Client: What surface of the target, a DUF123 domain-containing protein from Thermoprotei, does this nanobody cover?

Target: MLSLCEIVARLEDALMGVKGSYLLFICCSGDVSVRTKRRSFFVDKGLYVYVGSGWGTGGVLARLRRHACISGRPFWHIDFLLRSGCTPVGFSVLPSAREREVAAALSGMHSYVTGFGCSDDPGSPSHLFAVKNIFGVYSSLAERGLTPGLTIMLGECL

Starting nanobody: QVQLQESGGGLVQAGGSLRLSCAASGYTGNPEWMGWYRQAPGKEREFVAAINSGGFTDYADSVKGRFTISRDNAKNTVYLQMNSLKPEDTAVYYCAAIVQLGRLRNYWGQGTQVTVSS

Predicted starting complex, target first:
């Protein structure tokens, strides 16, 4: 069974140069307290989706590699979450999408961890959403006319 | 136009089994996702199970180990095998699909009643 880290490495050619947003699916097998340099978050056991930006220099590939491999020194809120007992279990790429649009599609339909990962998007209540199932995430995207591209899902959560 | 047709609902005793089917018609290709929701009287509609075009399955905790979702892509049909049924599984079961038609679109069936007697 390939890890998500190994899968991202194998998809390098497909992901290289892609800019936009991504969804990272995260399984938290227990309640966690996430402490960052400036904030603390309580994250209940469950399935989550994180909305991330791949508009920077390394694009979506660099961000997915960082998350899937849990690499580098922790900096973003998501980095601390993934080191606190929550595991990435899949992703979707949304080429050319802005994270505020993706977050808006989810915030009306799903609970969220207030203030998580959205300091650069002050119009959004969060970029980390608690979801009951993966189908519901894509149903929410469909209601807003957003279309994911490359999608990888690994295993069950909970 | 895309349509979803459920079948296989009915009355069954606790501990019994039923198999639900949902056929998608009115477009060419395979839905990106097909699945089932259910709604019991006085309750909100809740997720049961879903399967994507690649065969990835997702289940609600309350049905894991008892229900199995599968699909037949040649017929654009999803099946829900429900075993070890309990009175709390009594609900209207709705087929749902997410279809790629230029963009993702949601579709729902009319629902089929499942009643589990004690």
């Amino acid at each position: 069974m390939l890890s998500l880290c190994e899968i991202v490495a194998r998809l390098e050619d497909a992901l290289m140069g892609v800019k936009g947003s991504y969804l990272l699916f995260i399984c938290c097998s227990g309640d966690v307290s996430v402490r960052t340099k400036r904030r603390s978050f309580f994250v209940d056991k469950g399935l989550y989706v994180y909305v991330g930006s791949g508009w920077g220099t390394g694009g979506v590939l660099a961000r997915l590699r960082r998350h899937a491999c849990i690499s580098g020194r922790p900096f973003w809120h998501i980095d601390f979450l993934l080191r606190s007992g929550c595991t990435p279990v899949g992703f979707s790429v949304l080429p050319s999408a802005r994270e505020r649009e993706v977050a808006a599609a989810l915030s009306g339909m799903h609970s969220y961890v207030t203030g998580f990962g959205c300091s650069d998007d002050p119009g959004s209540p969060s970029h980390l959403f608690a979801v009951k199932n993966i189908f519901g995430v894509y149903s929410s995207l469909a209601e807003r006319g957003l279309t994911p591209g490359l999608t990888i899902m690994l295993g069950e959560c909970l | 136009q895309v349509q979803l047709q459920e079948s296989g609902g009915g009355l069954v005793q606790a501990g019994g089994s039923l198999r639900l089917s949902c056929a998608a018609s009115g477009y060419t290709g395979n839905p990106e996702w097909m699945g089932w929701y259910r709604q019991a009287p006085g309750k909100e509609r809740e997720f049961v199970a879903a399967i994507n075009s690649g065969g990835f399955t997702d289940y609600a905790d309350s049905v894991k180990g008892r229900f199995t979702i599968s699909r037949d892509n040649a017929k654009n049909t999803v099946y829900l095998q429900m075993n070890s049924l309990k009175p709390e599984d009594t609900a209207v079961y709705y087929c749902a699909a997410i279809v790629q038609l230029g963009r993702l679109r949601n579709y729902w069936g009319q629902g089929t009643q499942v009643t589990v007697s004690s």

Consultant: It covers a helix near the C-terminus and the stretch that follows. The structures are computed, and every change in binding reflects how a model rates that variant's predicted interface, with nothing measured. Numbering runs sequentially along each chain rather than by an antibody scheme.

The target's helix presents Ile134, Phe135, Tyr138, Ser139 and Ala142. Its Phe135 sits among the nanobody's Trp33, Tyr37, Phe47, Ala50, Ala96 and Ile98. CDR2 lies by the start of the helix, and CDR3 runs toward the loop beyond its far end.

Client: Taking that nanobody as the working design, what does Asp58Val do in CDR2?

Consultant: It brings a large predicted loss. Asp58 rests against the target's Asn133 and hydrogen-bonds to the backbone of Ile134, where the helix begins. Valine's side chain cannot form that bond, which may be why the model finds no reliable placement for this design.

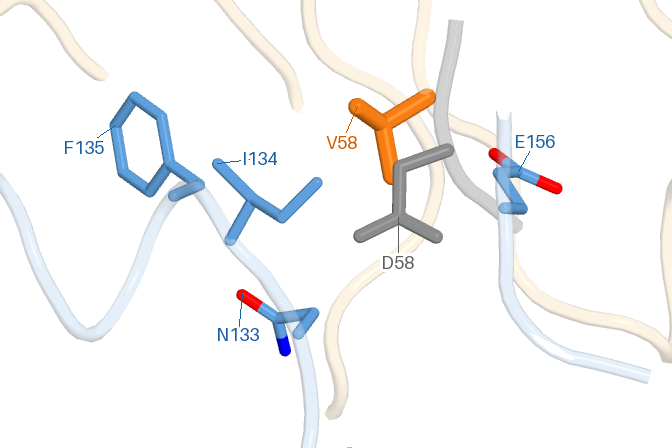
Asp58Val near Asn133, Ile134 and Phe135, with the old side chain gray, the new one orange and target residues blue. Each close-up shows one of several predicted models, with close polar atoms joined by dashes; the discussion ignores those that don't recur across predictions.

Client: And Ile98Gly, in CDR3?

Consultant: The predicted effect is strongly negative. Ile98 lies against the target's Phe135, Tyr138 and Ser139. The glycine design's position is uncertain, but removing the side chain presumably leaves a hollow over the helix and loosens the loop.

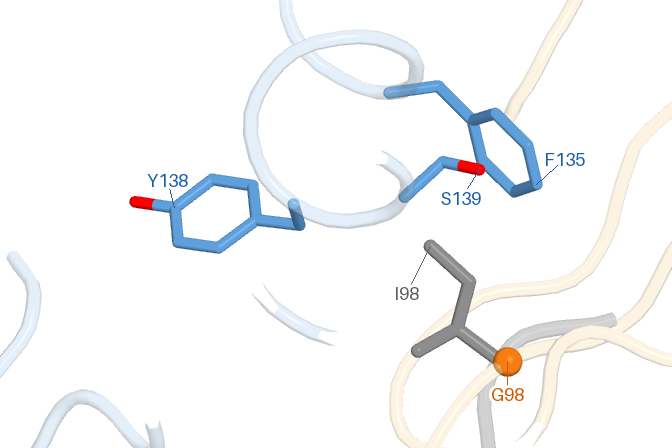
Ile98Gly laid onto the earlier design's pose, with the target's Phe135, Tyr138 and Ser139.

Client: What about Ile98Tyr?

Consultant: That is also a much poorer predicted binder, with no dependable pose. Tyrosine may be too bulky for the space isoleucine fills. Together with glycine, it suggests a need for a medium-sized hydrophobic side chain, so Ile98 stays.

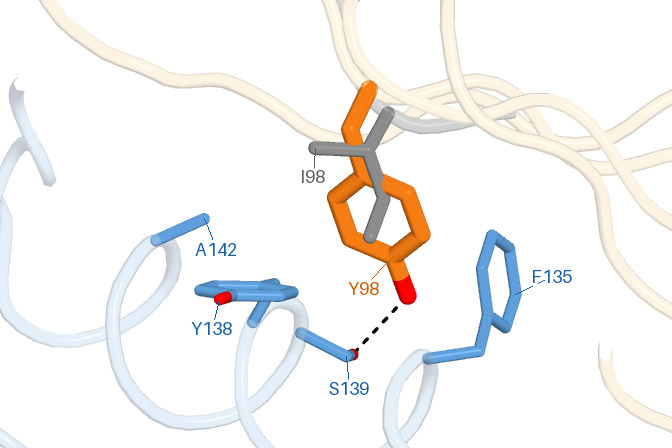
Ile98Tyr beside the target's Phe135, Tyr138, Ser139 and Ala142.

Client: How does Leu101Glu, also in CDR3, fare?

Consultant: It gives a predicted gain and becomes the working design. Neither side chain keeps a consistent contact with the target, and elsewhere the nanobody's Phe56 loses touch with the target's Gly155. Glutamate may suit an exposed position better, but the contacts do not explain the result.

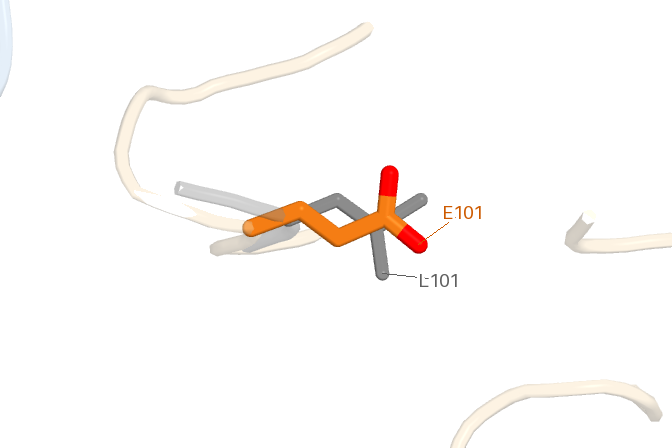
Leu101Glu, with no target residue close enough to be drawn.

Client: What happens with Phe56Leu in CDR2?

Consultant: There is a large predicted loss. Phe56 bridges the target's Ile134 on the helix and Met153 on a strand. Leucine keeps Met153 and picks up Gly155, but gives up Ile134. A broad, flat ring probably covers this nonpolar patch better than a smaller branched chain.

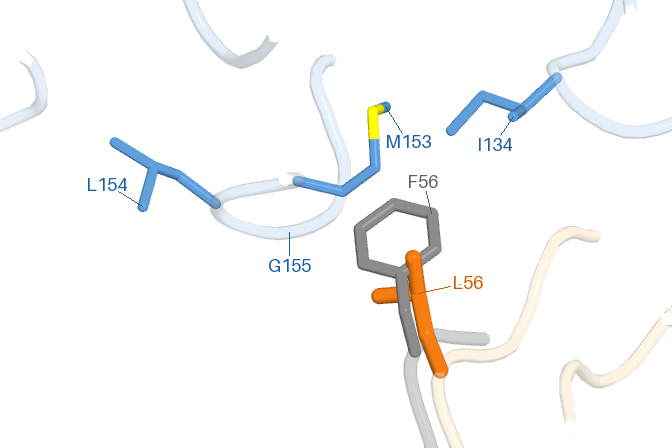
Phe56Leu with the target's Ile134, Met153, Leu154 and Gly155.

Client: And Met34Lys in CDR1?

Consultant: It is a poorer predicted binder. Either residue only grazes the target's Phe135, and the nanobody's Phe56 actually adds contacts with Leu154 and Gly155, so the interface offers no clear reason. This position usually points into a nanobody's core, where a charge could unsettle neighbors such as Trp33.

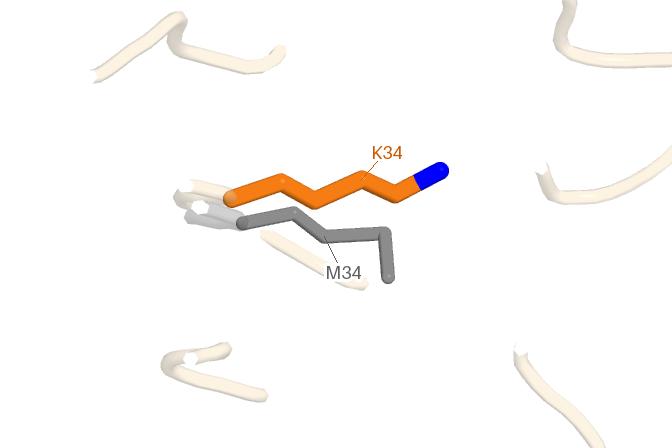
Met34Lys, shown without target residues because none is near enough.

Client: What does Gln100Arg do in CDR3?

Consultant: The predicted effect is positive, and it joins Leu101Glu in the working design. Glutamine only brushes the target's Thr147, whereas the longer arginine hydrogen-bonds to the backbone of Pro148. The backbone of the nanobody's Leu104 also gains a bond to Thr147, and Phe56 regains Gly155. The extra reach seems to settle CDR3 against the target's loop.

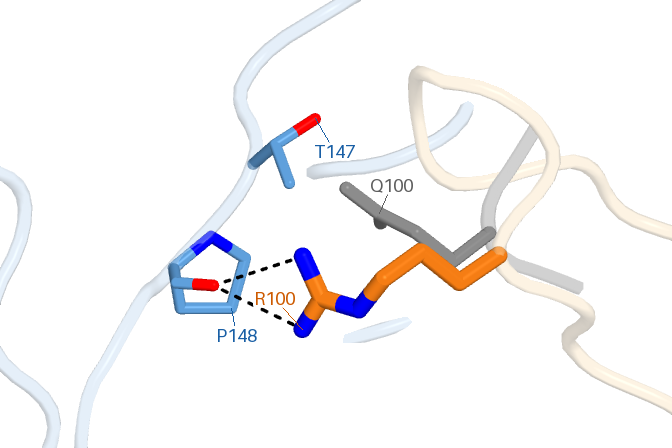
Gln100Arg next to the target's Thr147 and Pro148.

Client: How about Asp58Lys?

Consultant: The predicted loss is large, and the design has no trustworthy placement. The first turn of a helix exposes backbone NH groups, which welcome an acceptor like aspartate. Lysine is a positively charged donor, so it likely cannot replace the bond to the target's Ile134.

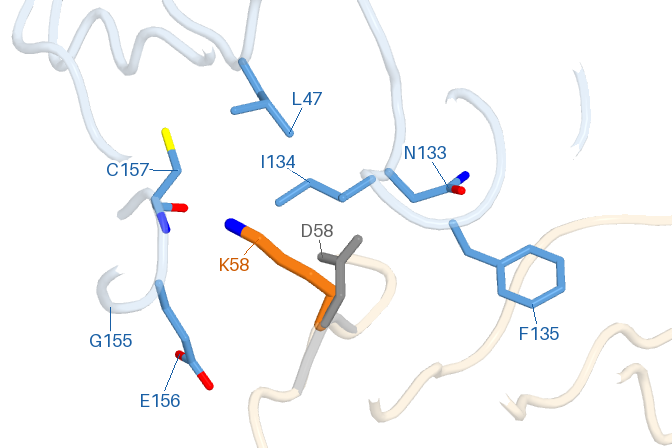
Asp58Lys laid onto the earlier design's pose, near target residues including Asn133, Ile134, Phe135 and Glu156.

Client: And its neighbor, with Thr57Val?

Consultant: Predicted binding is about the same. Threonine and valine have similar shapes, and each makes only glancing contact with the target's Glu156. The hydroxyl appears to contribute little, and the working design keeps Thr57.

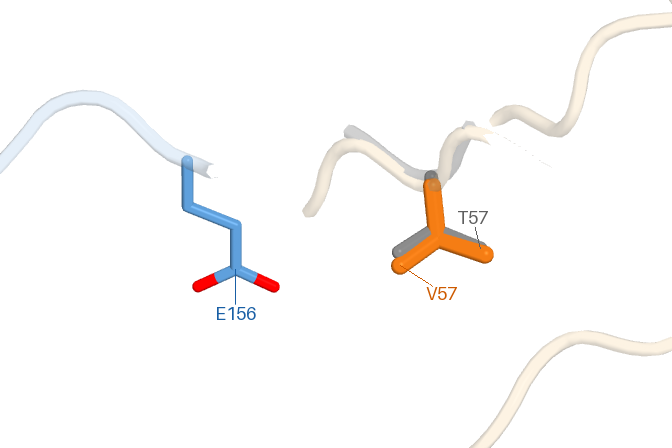
Thr57Val beside the target's Glu156.

Client: What comes of Leu104Thr in CDR3?

Consultant: The predicted effect is neutral, so the edit is not carried forward. Leucine leans on the target's Ala142 and Pro148, with its backbone bonded to Thr147. Threonine loses Pro148 and that bond, but sits against Ala142 and Thr147 and hydrogen-bonds to the backbone of Leu146. The polar contact plausibly offsets what is lost.

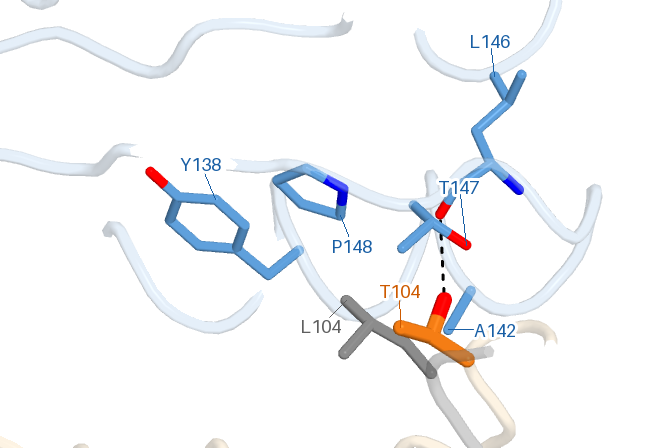
Leu104Thr among the target's Tyr138, Ala142, Leu146, Thr147 and Pro148.

Client: What about Asp58Glu?

Consultant: That is a better predicted binder, and the edit enters the working design. Glutamate keeps aspartate's contact with the target's Asn133 and its bond to the Ile134 backbone. It also nestles against Ile134 and bonds to the backbone of Phe135. The extra methylene apparently lets the carboxylate cap the start of the helix more fully.

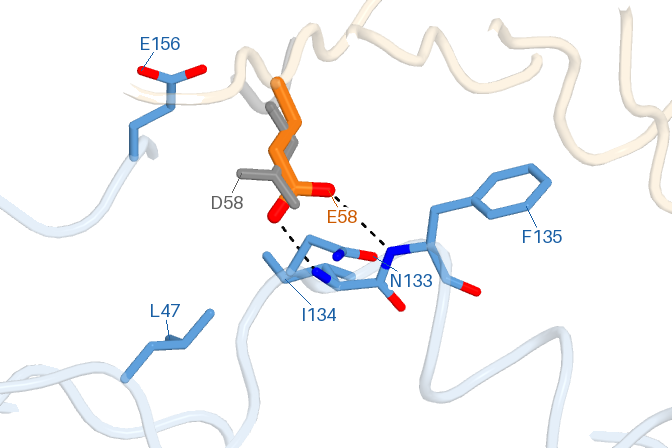
Asp58Glu with target residues including Asn133, Ile134 and Phe135.

Client: How does Arg100Tyr compare?

Consultant: There is no appreciable predicted change, and Arg100 stays. The bond to the target's Pro148 backbone goes, but the ring lies against Thr147, and the nanobody's Arg103 bonds to the backbone of Ala142. Reaching this loop may matter more than arginine's particular bond or charge.

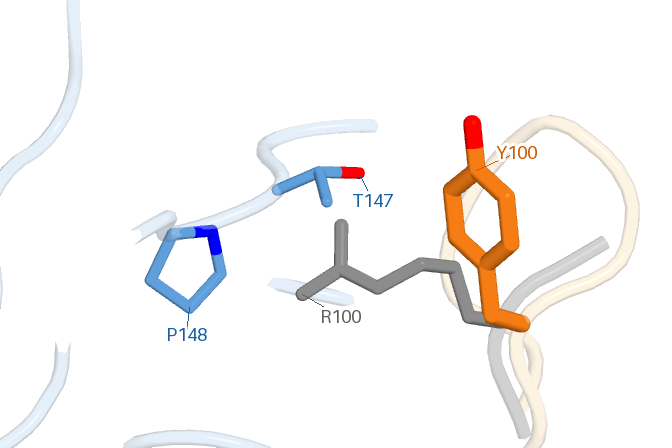
Arg100Tyr by the target's Thr147 and Pro148.

Client: And Phe56Arg?

Consultant: Its predicted effect is strongly negative. Phenylalanine now spans the target's Ile134, Met153 and Gly155. Arginine keeps Met153 and hydrogen-bonds to the Gly155 backbone but, like leucine, leaves Ile134. A new polar bond does not seem to make up for the aromatic ring.

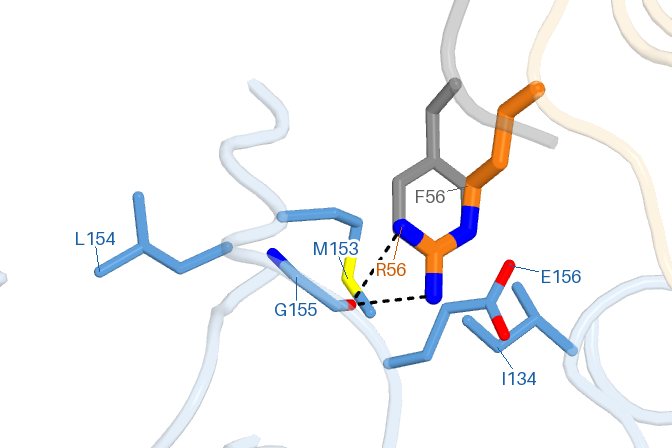
Phe56Arg near the target's Ile134, Met153, Gly155 and Glu156.

Client: What does Asn106Leu do in CDR3?

Consultant: It leaves predicted binding essentially level and is not adopted. Asparagine rests on the target's Ser139 and hydrogen-bonds to its backbone and side chain, as well as to Glu143. Leucine trades all that for nonpolar contact with Phe135, perhaps an even exchange. The nanobody's Phe56 also slips off Ile134, so that contact alone cannot account for the ring's value.

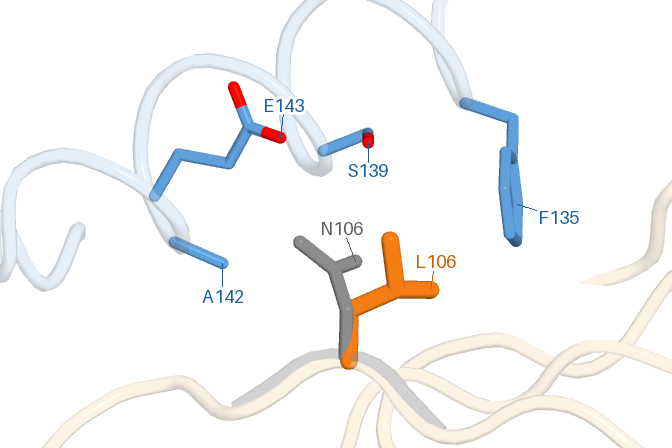
Asn106Leu with the target's Phe135, Ser139, Ala142 and Glu143.

Client: And Arg103Thr, in the same loop?

Consultant: It yields neither a predicted gain nor a loss, and Arg103 remains. Arginine only skims the target's Gly145 and Thr147, while threonine settles against Gly145. The nanobody's Leu104 loses both its packing and its backbone bond with Thr147, so those contacts look dispensable.

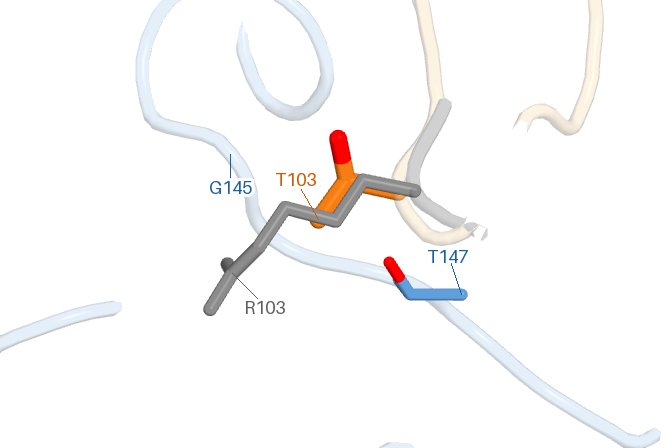
Arg103Thr beside the target's Gly145 and Thr147.

Client: What is the result of Arg105Ile, also in CDR3?

Consultant: It is a far poorer predicted binder. Both residues make only faint contact with the target's Ala142. The nanobody's Leu104 loses its backbone bond to Thr147, but that also happens with Arg103Thr at no cost, so the contacts leave this unexplained. Arginine may help maintain the shape of CDR3.

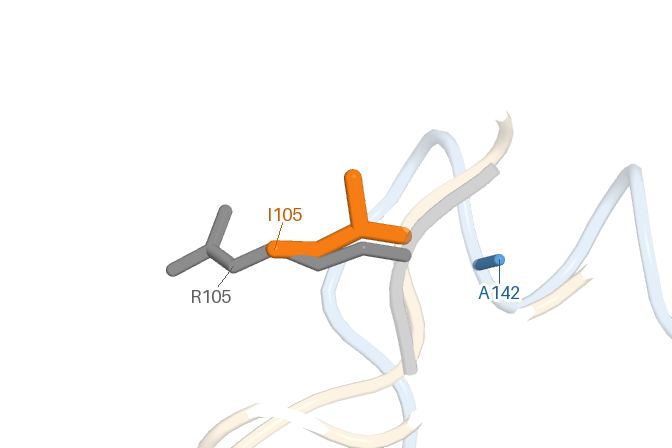
Arg105Ile near the target's Ala142.

Client: How does Glu58Tyr fare?

Consultant: It causes a large predicted loss, and the model cannot place the design with confidence. A bulky, neutral ring is probably a poor substitute for the carboxylate bonded to the backbone of the target's Ile134 and Phe135. As with valine and lysine, the acid is gone.

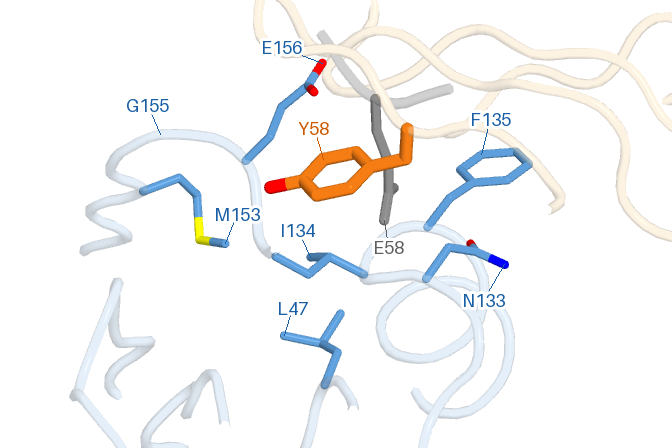
Glu58Tyr among target residues including Asn133, Ile134, Phe135 and Met153.

Client: And Arg103Trp?

Consultant: The predicted effect is heavily negative. Tryptophan presses against the target's Thr147, which arginine merely skims, and the nanobody's Leu104 loses its contacts there. Threonine at 103 costs Leu104 the same contacts harmlessly, so the likelier cause is a large, rigid ring crowding this edge of the interface.

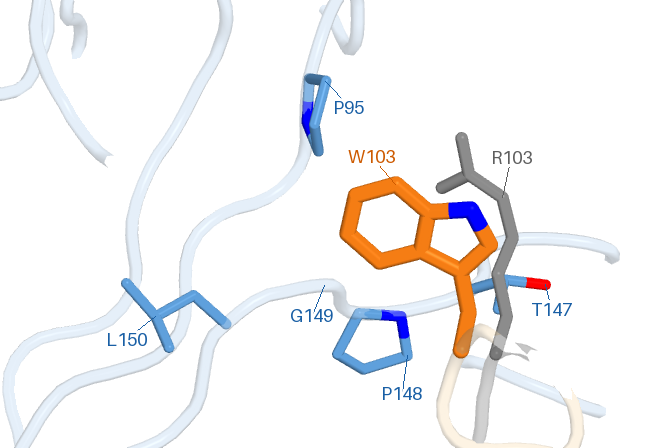
Arg103Trp, with the old binder laid onto the new pose, near the target's Thr147, Pro148, Gly149 and Leu150.

Client: Which design is best overall?

Consultant: The one carrying Asp58Glu/Gln100Arg/Leu101Glu. It shows a large predicted gain over the start, and its interface is modelled with confidence.

Final nanobody: QVQLQESGGGLVQAGGSLRLSCAASGYTGNPEWMGWYRQAPGKEREFVAAINSGGFTEYADSVKGRFTISRDNAKNTVYLQMNSLKPEDTAVYYCAAIVREGRLRNYWGQGTQVTVSS

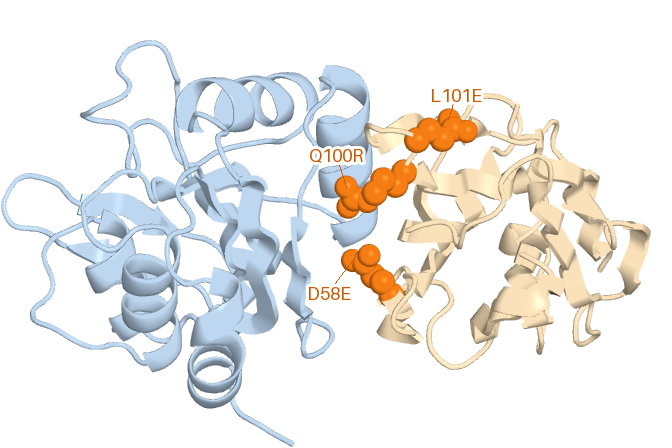
The whole final complex, with the target pale blue, the binder pale orange and side chains that differ from the start as orange spheres.

Client: So what does this target want from a binder?

Consultant: The predictions favor a snug hydrophobic pocket around the target's Phe135. Isoleucine at binder position 98 fits there, while glycine and tyrosine do not; the surrounding Trp33, Tyr37, Phe47, Ala50 and Ala96 are untested. They also favor an acid at 58, preferably glutamate, to meet the backbone at the start of the helix, and phenylalanine at 56 over the target's Ile134 and Met153.

Toward the target's Thr147 and Pro148, a far-reaching side chain at binder position 100 is preferred, either arginine or tyrosine. Glutamate is favored over leucine at 101 for reasons that remain unclear. There is latitude for valine at 57, threonine at 103 or 104, and leucine at 106, each taken singly.

The predictions argue against removing the acid at 58 or the ring at 56. They also disfavor lysine at 34, tryptophan at 103 and isoleucine at 105, even though the original residues there hardly meet the target.